# Fitting a nanobody to a universal stress protein

The surface this nanobody covers is a patchwork of strands, helices and loops, where greasy side chains sit among serines, charged residues and exposed backbone. It belongs to a universal stress protein from Pandoraea. All the structures and outcomes here are computed predictions, untested by experiment.

Target sequence: MYERILVSIDGSTPSNRAIDEAVKLVALSQGKIRLVSVVPSLANAYAAGAYSGFVPLESQESFEKETDEILANAKADLQKRGVDAETKMITLEAGTDEIADAVLREAQEWNADVIVLGTHGRRGINRLLLGSVAETLLRITTVPVLLVKAADQ

Starting nanobody: QVQLQESGGGLVQPGGSLRLSCAASGRGFSVYAMGWFRQAPGKGREFVASISYNGGSTDYTDSVKGRFTISRDNAKNTMYLQMNNLKPEDTATYYCARGYGYYYSSSAIDYSHWGQGTQVTVSS

In silico complex, binder last:
Amino acid sequence: MYERILVSIDGSTPSNRAIDEAVKLVALSQGKIRLVSVVPSLANAYAAGAYSGFVPLESQESFEKETDEILANAKADLQKRGVDAETKMITLEAGTDEIADAVLREAQEWNADVIVLGTHGRRGINRLLLGSVAETLLRITTVPVLLVKAADQ
Amino acid sequence: QVQLQESGGGLVQPGGSLRLSCAASGRGFSVYAMGWFRQAPGKGREFVASISYNGGSTDYTDSVKGRFTISRDNAKNTMYLQMNNLKPEDTATYYCARGYGYYYSSSAIDYSHWGQGTQVTVSS
Repeated sequence: MYERILVSIDGSTPSNRAIDEAVKLVALSQGKIRLVSVVPSLANAYAAGAYSGFVPLESQESFEKETDEILANAKADLQKRGVDAETKMITLEAGTDEIADAVLREAQEWNADVIVLGTHGRRGINRLLLGSVAETLLRITTVPVLLVKAADQ
Repeated sequence: QVQLQESGGGLVQPGGSLRLSCAASGRGFSVYAMGWFRQAPGKGREFVASISYNGGSTDYTDSVKGRFTISRDNAKNTMYLQMNNLKPEDTATYYCARGYGYYYSSSAIDYSHWGQGTQVTVSS
């Protein structure tokens, strides 16, 4: 019973396909969609030793603004399709966090019933190559995962 | 504001090698997929290679597999394309591109920011 559906998005074709499948699920369960997108944190990058100098405030604001726009656009598109979705920008924790870790932590904190994300098929061969996020998530997840394949290119 | 700057292009003989670099401005590089595209005179941009946000997954167009290697160094906000065994048909302007987020893609529509391009010419 998929009533709380978490969708990880980044504005790409694979993430749009993930949204489309989440809409089908929520139509059956009459549940909720939460759209999430992962952003870098200057504090996390500084703590991990990734920077050797000052980072302008504008750079952090620019990444967050881009992510807010991705989330807002996806929410607006869903509203036009009769679906009311929540949005959340999530930040990688310091040092060792991968995108899949942040997505799983959000799914657990929000009590998601399923995580939906996109992946690509490989051009010119009949094999699906899992992306880094999908591969890591499947290894660590305690929440059901629905992978949505984008069309071959 | 994100800006991408390619470097490392030039003139090389067939069979030679070049290494392209793409330096990204800003400090959020590590959550974005990146790609290389190329455009020969009179043609549209074509996909060359892509790499996931952390470098764990890569994809290549068939004509460059085994000859080109895409990589990234997230500590330096830089992506690379090592091009070996270059052929005249590799002659093009090469563009680096940044995706919308962490998913990699072979489709130009999935890239939000583009560099100015660097010329690679392979001729005798």

At the outset, the binder's CDR3 loop lays Tyr102 and Tyr103 around target Ser8 and Asp10. CDR2 hydrogen-bonds to target Glu98 and Ser132, while CDR1 rests on target Pro40, Tyr51 and Phe63. Each step mutates the current lead, the best design so far, and is judged against it.

## Step 1: R27I

What does R27I do to the binder's affinity?

Prediction: It raises it greatly, and this variant becomes the current lead.

In CDR1, Arg27 leaned on target Tyr51. Isoleucine keeps that contact, adds a hydrogen bond to it through its own backbone, and nestles against target Leu42, Val55, Ser59 and Phe63. A branched hydrocarbon probably suits this largely greasy patch better than a charged side chain.

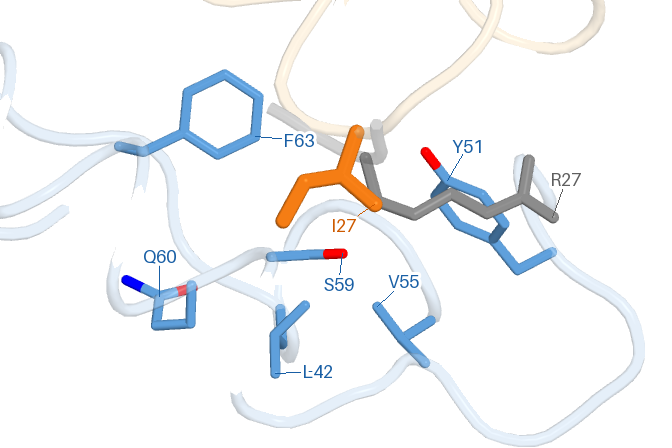
R27I beside target Leu42, Tyr51 and Phe63, with the old side chain gray, the new one orange and target residues blue. The close-ups each come from a single predicted structure, whose polar contacts are dashed; the text follows the consensus of the predictions, so the two can differ.

## Step 2: Y104R

Does Y104R damage the interface?

Prediction: Yes, binding likely suffers badly, so tyrosine stays.

In CDR3, Tyr104 lies against target His120 and hydrogen-bonds to it through the binder's backbone. With arginine, the binder has no reliable placement. Positive charge may be unwelcome so near target Arg122.

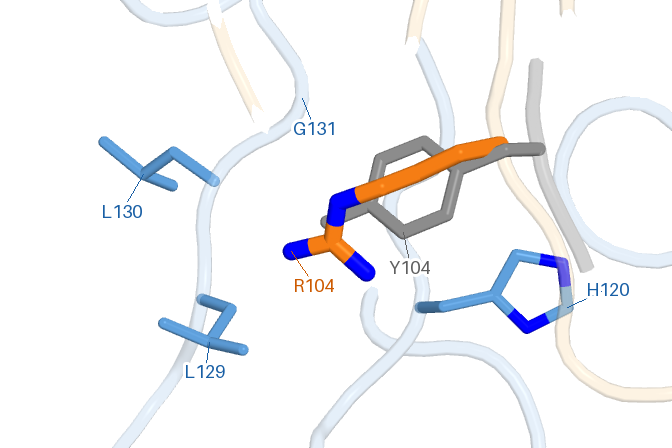
Y104R with target His120, Leu129, Leu130 and Gly131.

## Step 3: Y103H

Is the Y103H variant predicted to be the better binder?

Prediction: No, it is predicted to be worse and is set aside.

The binder's Tyr103 hydrogen-bonds to the backbone of target Ser8 and Gly118. Histidine keeps the Gly118 bond and finds others with target Asp10 and Ser12, but loses touch with Ser8 and Ser15. The smaller ring seems to lack the reach.

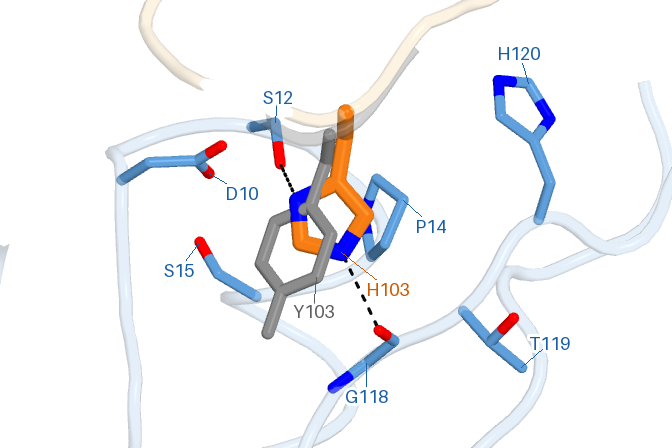
Y103H among target Asp10, Ser12, Pro14 and Gly118.

## Step 4: Y103L/Y104Q

How does Y103L/Y104Q affect affinity?

Prediction: It lowers it sharply, and neither mutation is kept.

With these neighboring CDR3 rings gone, no convincing complex emerges. Leucine cannot reproduce Tyr103's side-chain hydrogen bonds to the target backbone, a plausible cost, though this step cannot separate the mutations.

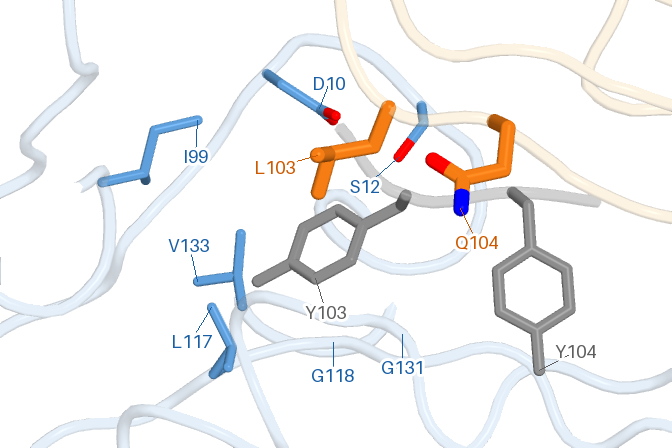
Y103L/Y104Q with target Asp10, Leu117, Gly118 and Gly131.

## Step 5: Y32S

Does Y32S harm the interface?

Prediction: Yes, binding likely suffers, and the current lead stands.

In CDR1, Tyr32 rests on target Phe63, whereas serine finds no lasting partner. Binder Val31 picks up Phe63, but binder Tyr103 loses its hold on target Ser8 and Ser15, so the cost may extend into CDR3.

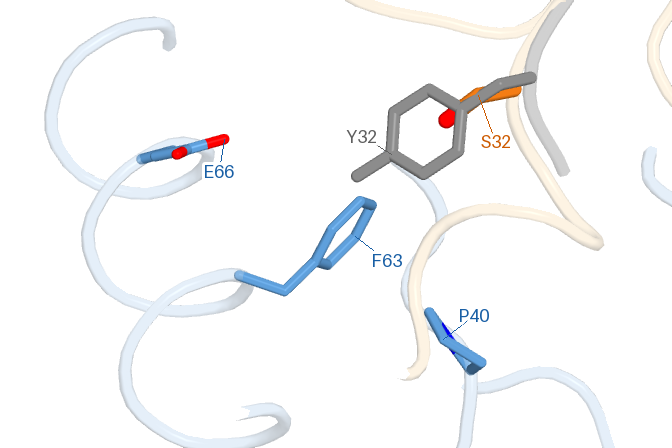
Y32S near target Pro40, Phe63 and Glu66.

## Step 6: Y102F/Y103R

Does Y102F/Y103R make a better binder?

Prediction: No, a far worse one, and both mutations are dropped.

The binder cannot be placed with confidence. Phenylalanine lacks the hydroxyl that Tyr102 offers to target Ser8 and Ile9, and arginine brings a charge to Tyr103's snug site. Either change could contribute.

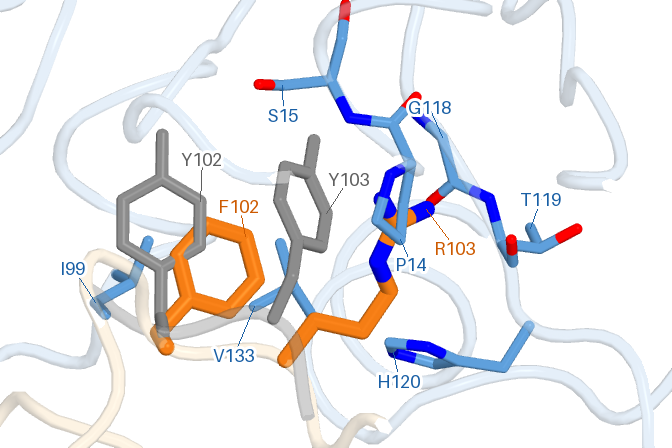
Y102F/Y103R overlaid on the earlier design's pose, with target Pro14, Ile99, Gly118 and Val133.

## Step 7: S106N

What does S106N do to affinity?

Prediction: It lowers it, leaving the current lead unchanged.

In CDR3, Ser106 has no stable partner, and asparagine only grazes target His120 and Arg122. Meanwhile, binder Tyr103 loses its packing and hydrogen bond with target Gly118, which looks like a poor trade.

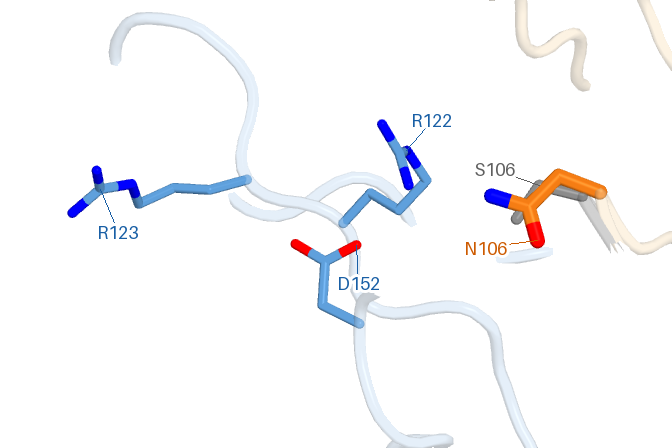
S106N near target Arg122, Arg123 and Asp152.

## Step 8: I27R/N54D/Y104A

Is I27R/N54D/Y104A damaging to the interface?

Prediction: Yes, binding likely suffers severely, and the variant is discarded.

No dependable binding arrangement appears. The binder gives up Ile27's greasy side chain and the Tyr104 ring beside target His120. In CDR2, Asn54 hydrogen-bonded to target Glu98, which aspartate might repel. The blame cannot be divided among them.

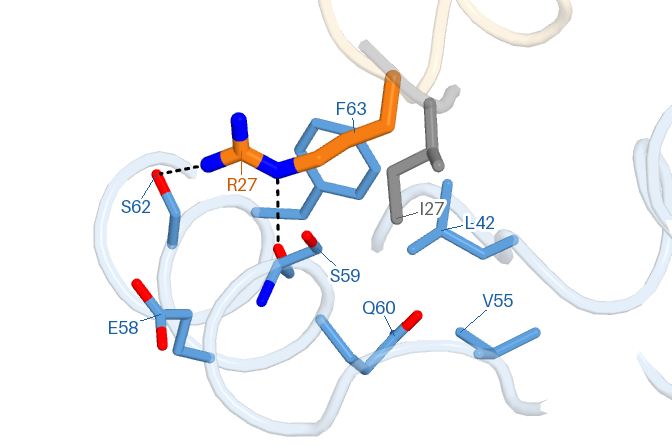
I27R with target Leu42, Val55, Ser59 and Phe63.

## Step 9: Y32S/Y100F/Y104Q

Is Y32S/Y100F/Y104Q expected to bind better?

Prediction: Yes, it is predicted to be better, and all three mutations enter the current lead.

Binder Ser32 and Gln104 only brush target Phe63 and His120, respectively, where the tyrosines sat firmly. In CDR3, Phe100 skims target Asp10 and Gly11, much as Tyr100 did. Elsewhere, binder Ile27, Val31 and Ser57 gain contacts with target Ser59, Phe63 and Gly131, in that order.

These shifts do not clearly explain the gain. Y32S hurt on its own, so its companions may either offset it or change its effect.

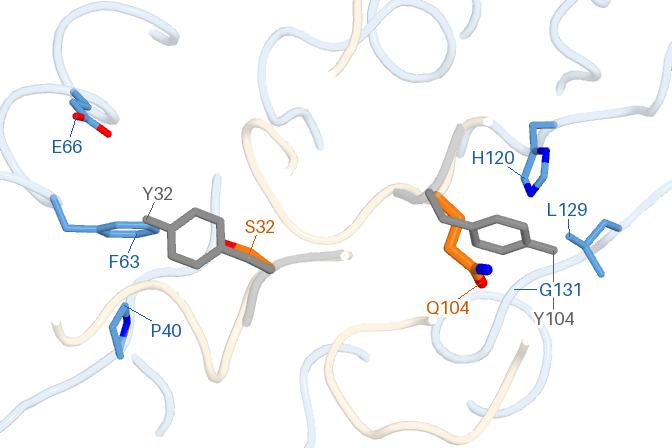
Y104Q and Y32S with target Phe63, Glu66, His120 and Leu129.

## Step 10: D59T/F100L/Q104L

What happens to affinity with D59T/F100L/Q104L?

Prediction: It falls, and none of the mutations carries forward.

In CDR2, Asp59 forms a salt bridge with target Arg122 and presses against Leu129. Neutral threonine hardly reaches Arg122. The CDR3 leucines touch the target as lightly as their predecessors, so the lost charge pair is a reasonable but unproven suspect.

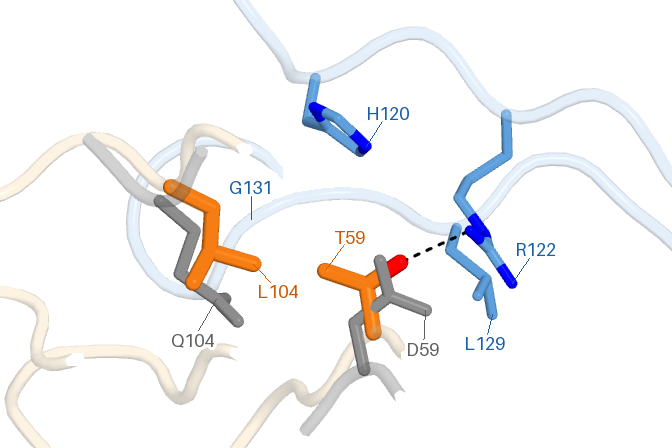
D59T and Q104L with target His120, Arg122 and Leu129.

## Step 11: S105R

Does S105R hurt the interface?

Prediction: Yes, binding likely suffers greatly, so serine remains.

In CDR3, Ser105 merely grazes target His120, yet arginine leaves the binder without a credible fit. Its bulk may crowd the loop, or its charge may conflict with target Arg122.

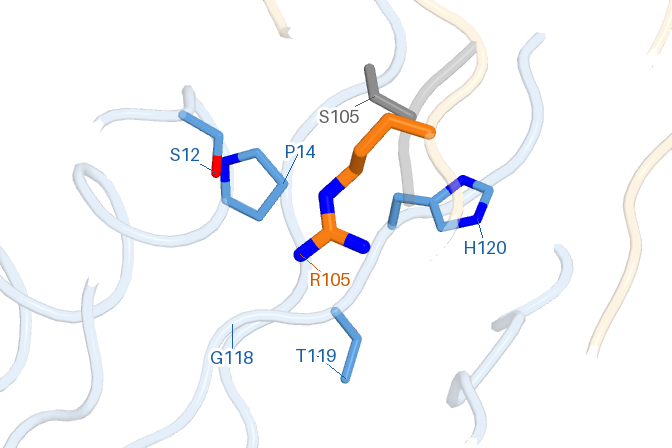
S105R overlaid on the earlier design's pose, near target Pro14, Thr119 and His120.

## Step 12: S52T

Is the S52T variant the stronger binder?

Prediction: No, it is predicted to be weaker and is not kept.

In CDR2, threonine turns a glancing contact with target Ser132 into packing and a hydrogen bond. However, binder Ser57 slips off target Gly131, and binder Ile27 stops packing against target Ser59. The extra methyl group may improve the local fit at the expense of the whole.

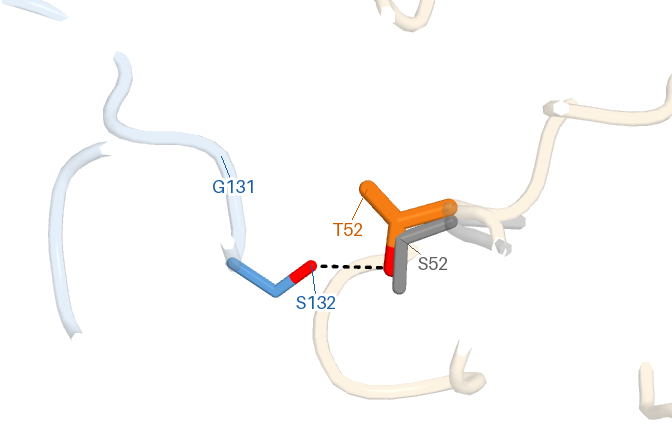
S52T beside target Gly131 and Ser132.

## Step 13: I27R/F100R/Q104A

What does I27R/F100R/Q104A do to affinity?

Prediction: It lowers it steeply, and the current lead holds.

The variant has no trustworthy position on the target. Arginine replaces binder Ile27 beside target Pro40, Leu42 and Tyr51, plausibly undoing a hydrophobic match. Binder Phe100 and Gln104 made only light contacts, but their replacement could also matter.

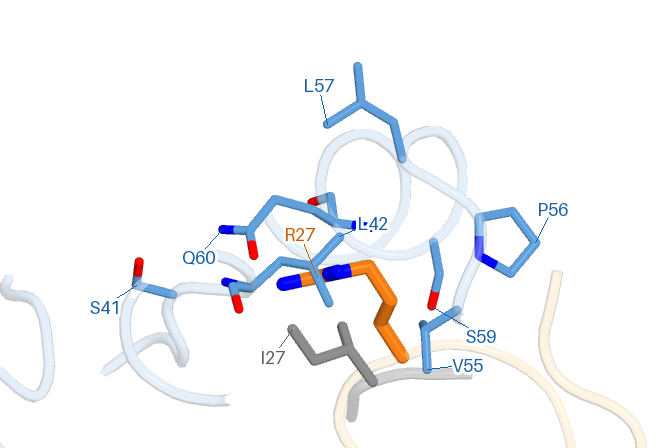
I27R overlaid on the earlier design's pose, with target Leu42, Val55, Ser59 and Gln60.

## Step 14: Y102W/S106N

Does Y102W/S106N damage the interface?

Prediction: No, it likely benefits binding, and both mutations join the current lead.

Binder Trp102 gives up tyrosine's hydrogen bond to target Ser8 but spreads across Ser8, Ile9, Asp10 and Ser37, while still meeting Val38, Ile99 and Val133. Binder Asn106 settles against target His120. Farther away, Ile27 changes partners and the binder's N-terminus meets target Leu57 and Glu58.

The larger ring probably fills its pocket better. S106N alone was unfavorable, but on an earlier lead, so neither mutation can claim sole credit.

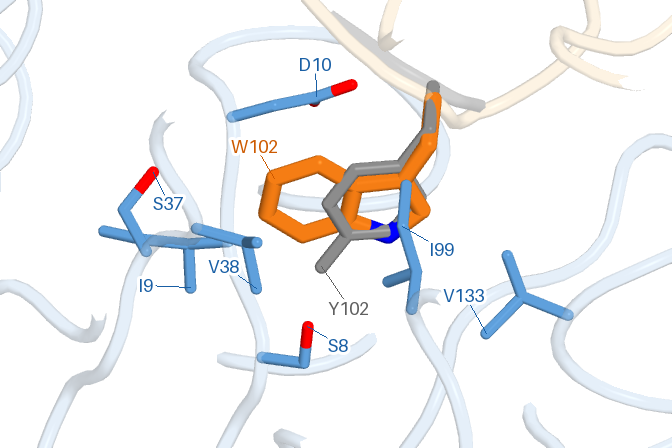
Y102W among target Ser8, Ile9, Val38, Ile99 and Val133.

## Step 15: S30K/Y103I/S105K

Is S30K/Y103I/S105K predicted to bind better?

Prediction: No, far worse, and the variant is dropped.

No well-defined complex forms in the model. Isoleucine cannot supply Tyr103's side-chain bonds to target Ser8 and Gly118. The lysines add bulk and charge where binder Ser30 brushed target Pro40 and binder Ser105 brushed target His120. Any of these could be costly.

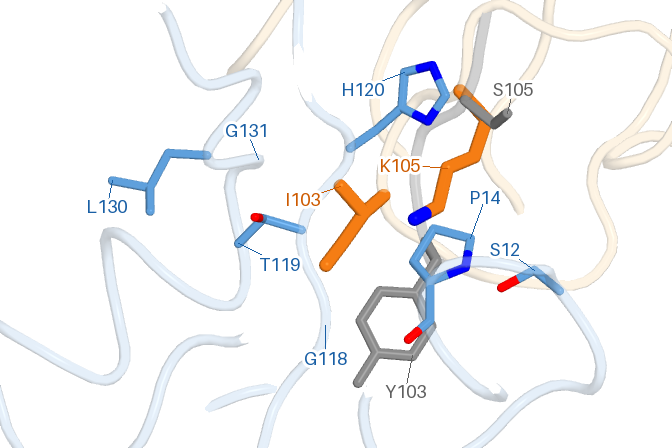
Y103I and S105K overlaid on the earlier design's pose, with target Pro14, Gly118 and His120.

## Step 16: N54T/Y103P

How does N54T/Y103P change affinity?

Prediction: It lowers it drastically, so neither mutation stays.

The binder's placement is again uncertain. Proline lacks both Tyr103's aromatic ring and its backbone NH, which may break the backbone bond to target Asp10. Threonine may also miss Asn54's links to target Glu98 and Ser132.

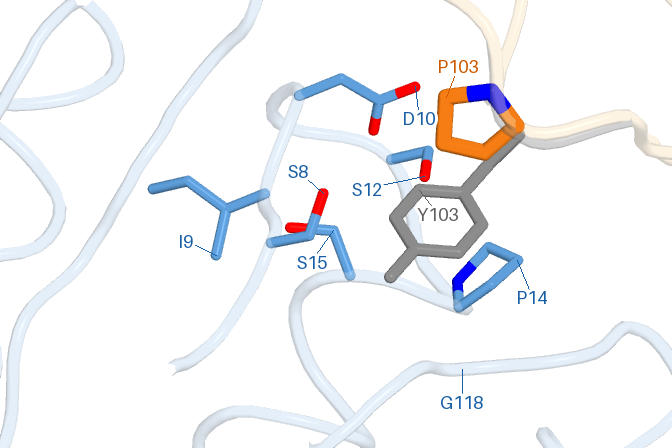
Y103P overlaid on the earlier design's pose, among target Ser8, Asp10, Pro14 and Gly118.

## Step 17: I27R/W102Y

Does I27R/W102Y weaken the interface?

Prediction: Yes, binding likely suffers heavily, and the current lead is retained.

Both positions revert to their starting residues. Binder Arg27 hydrogen-bonds to target Glu58 and Ser62 but lacks isoleucine's contacts with Pro40, Ala45 and Gln60. Binder Tyr102 regains its bond to target Ser8 while covering less of the pocket, and binder Val2 and Gln3 lose their grip. The new polar contacts apparently fail to repay the lost packing.

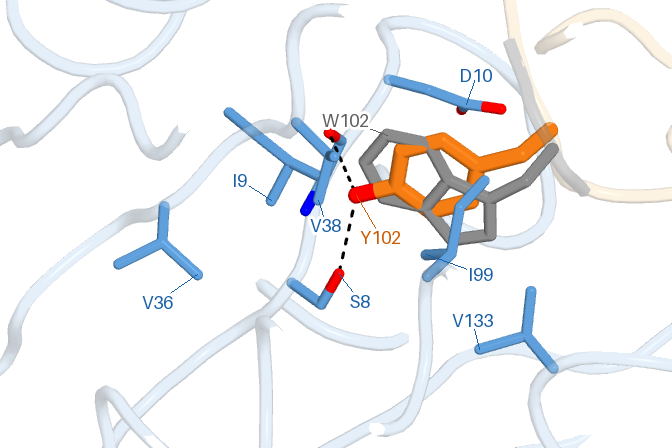
W102Y with target Ser8, Asp10, Val38, Ile99 and Val133.

## The final design: R27I/Y32S/Y100F/Y102W/Y104Q/S106N

The best design comes from step 14. It is predicted to bind far better than the starting nanobody, although its modelled interface is only moderately certain.

Final sequence: QVQLQESGGGLVQPGGSLRLSCAASGIGFSVSAMGWFRQAPGKGREFVASISYNGGSTDYTDSVKGRFTISRDNAKNTMYLQMNNLKPEDTATYYCARGFGWYQSNSAIDYSHWGQGTQVTVSS

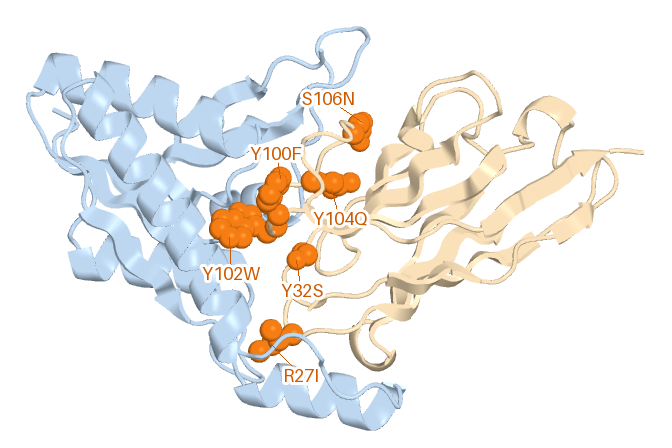
The whole final complex, with the target pale blue, the binder pale orange and side chains that differ from the start as orange spheres.

## What this target wants from a binder

The predictions favor an aromatic pair at the center of CDR3. Binder position 102 faces target Val38, Ile99 and Val133, and the best design puts tryptophan there, introduced together with Asn106. Position 103 favors tyrosine, whose ring and hydroxyl combine packing with hydrogen bonds to the target backbone. Every variant that replaced it fared worse.

In CDR1, hydrophobic isoleucine at position 27 gives the clearest single predicted gain, lying against target Pro40, Ala45 and Phe63 in the final model. CDR2 supplies polar partners: Tyr53 and Asn54 for target Glu98, a small Ser52 beside target Ser132, and acidic Asp59 for target Arg122.

Binder positions 32, 100 and 104 can give up tyrosine, at least in the combination Y32S/Y100F/Y104Q. The predictions disfavor added positive charge: every variant that introduced arginine or lysine, at binder positions 27, 30, 100, 103, 104 or 105, fared far worse, though most carried other mutations too.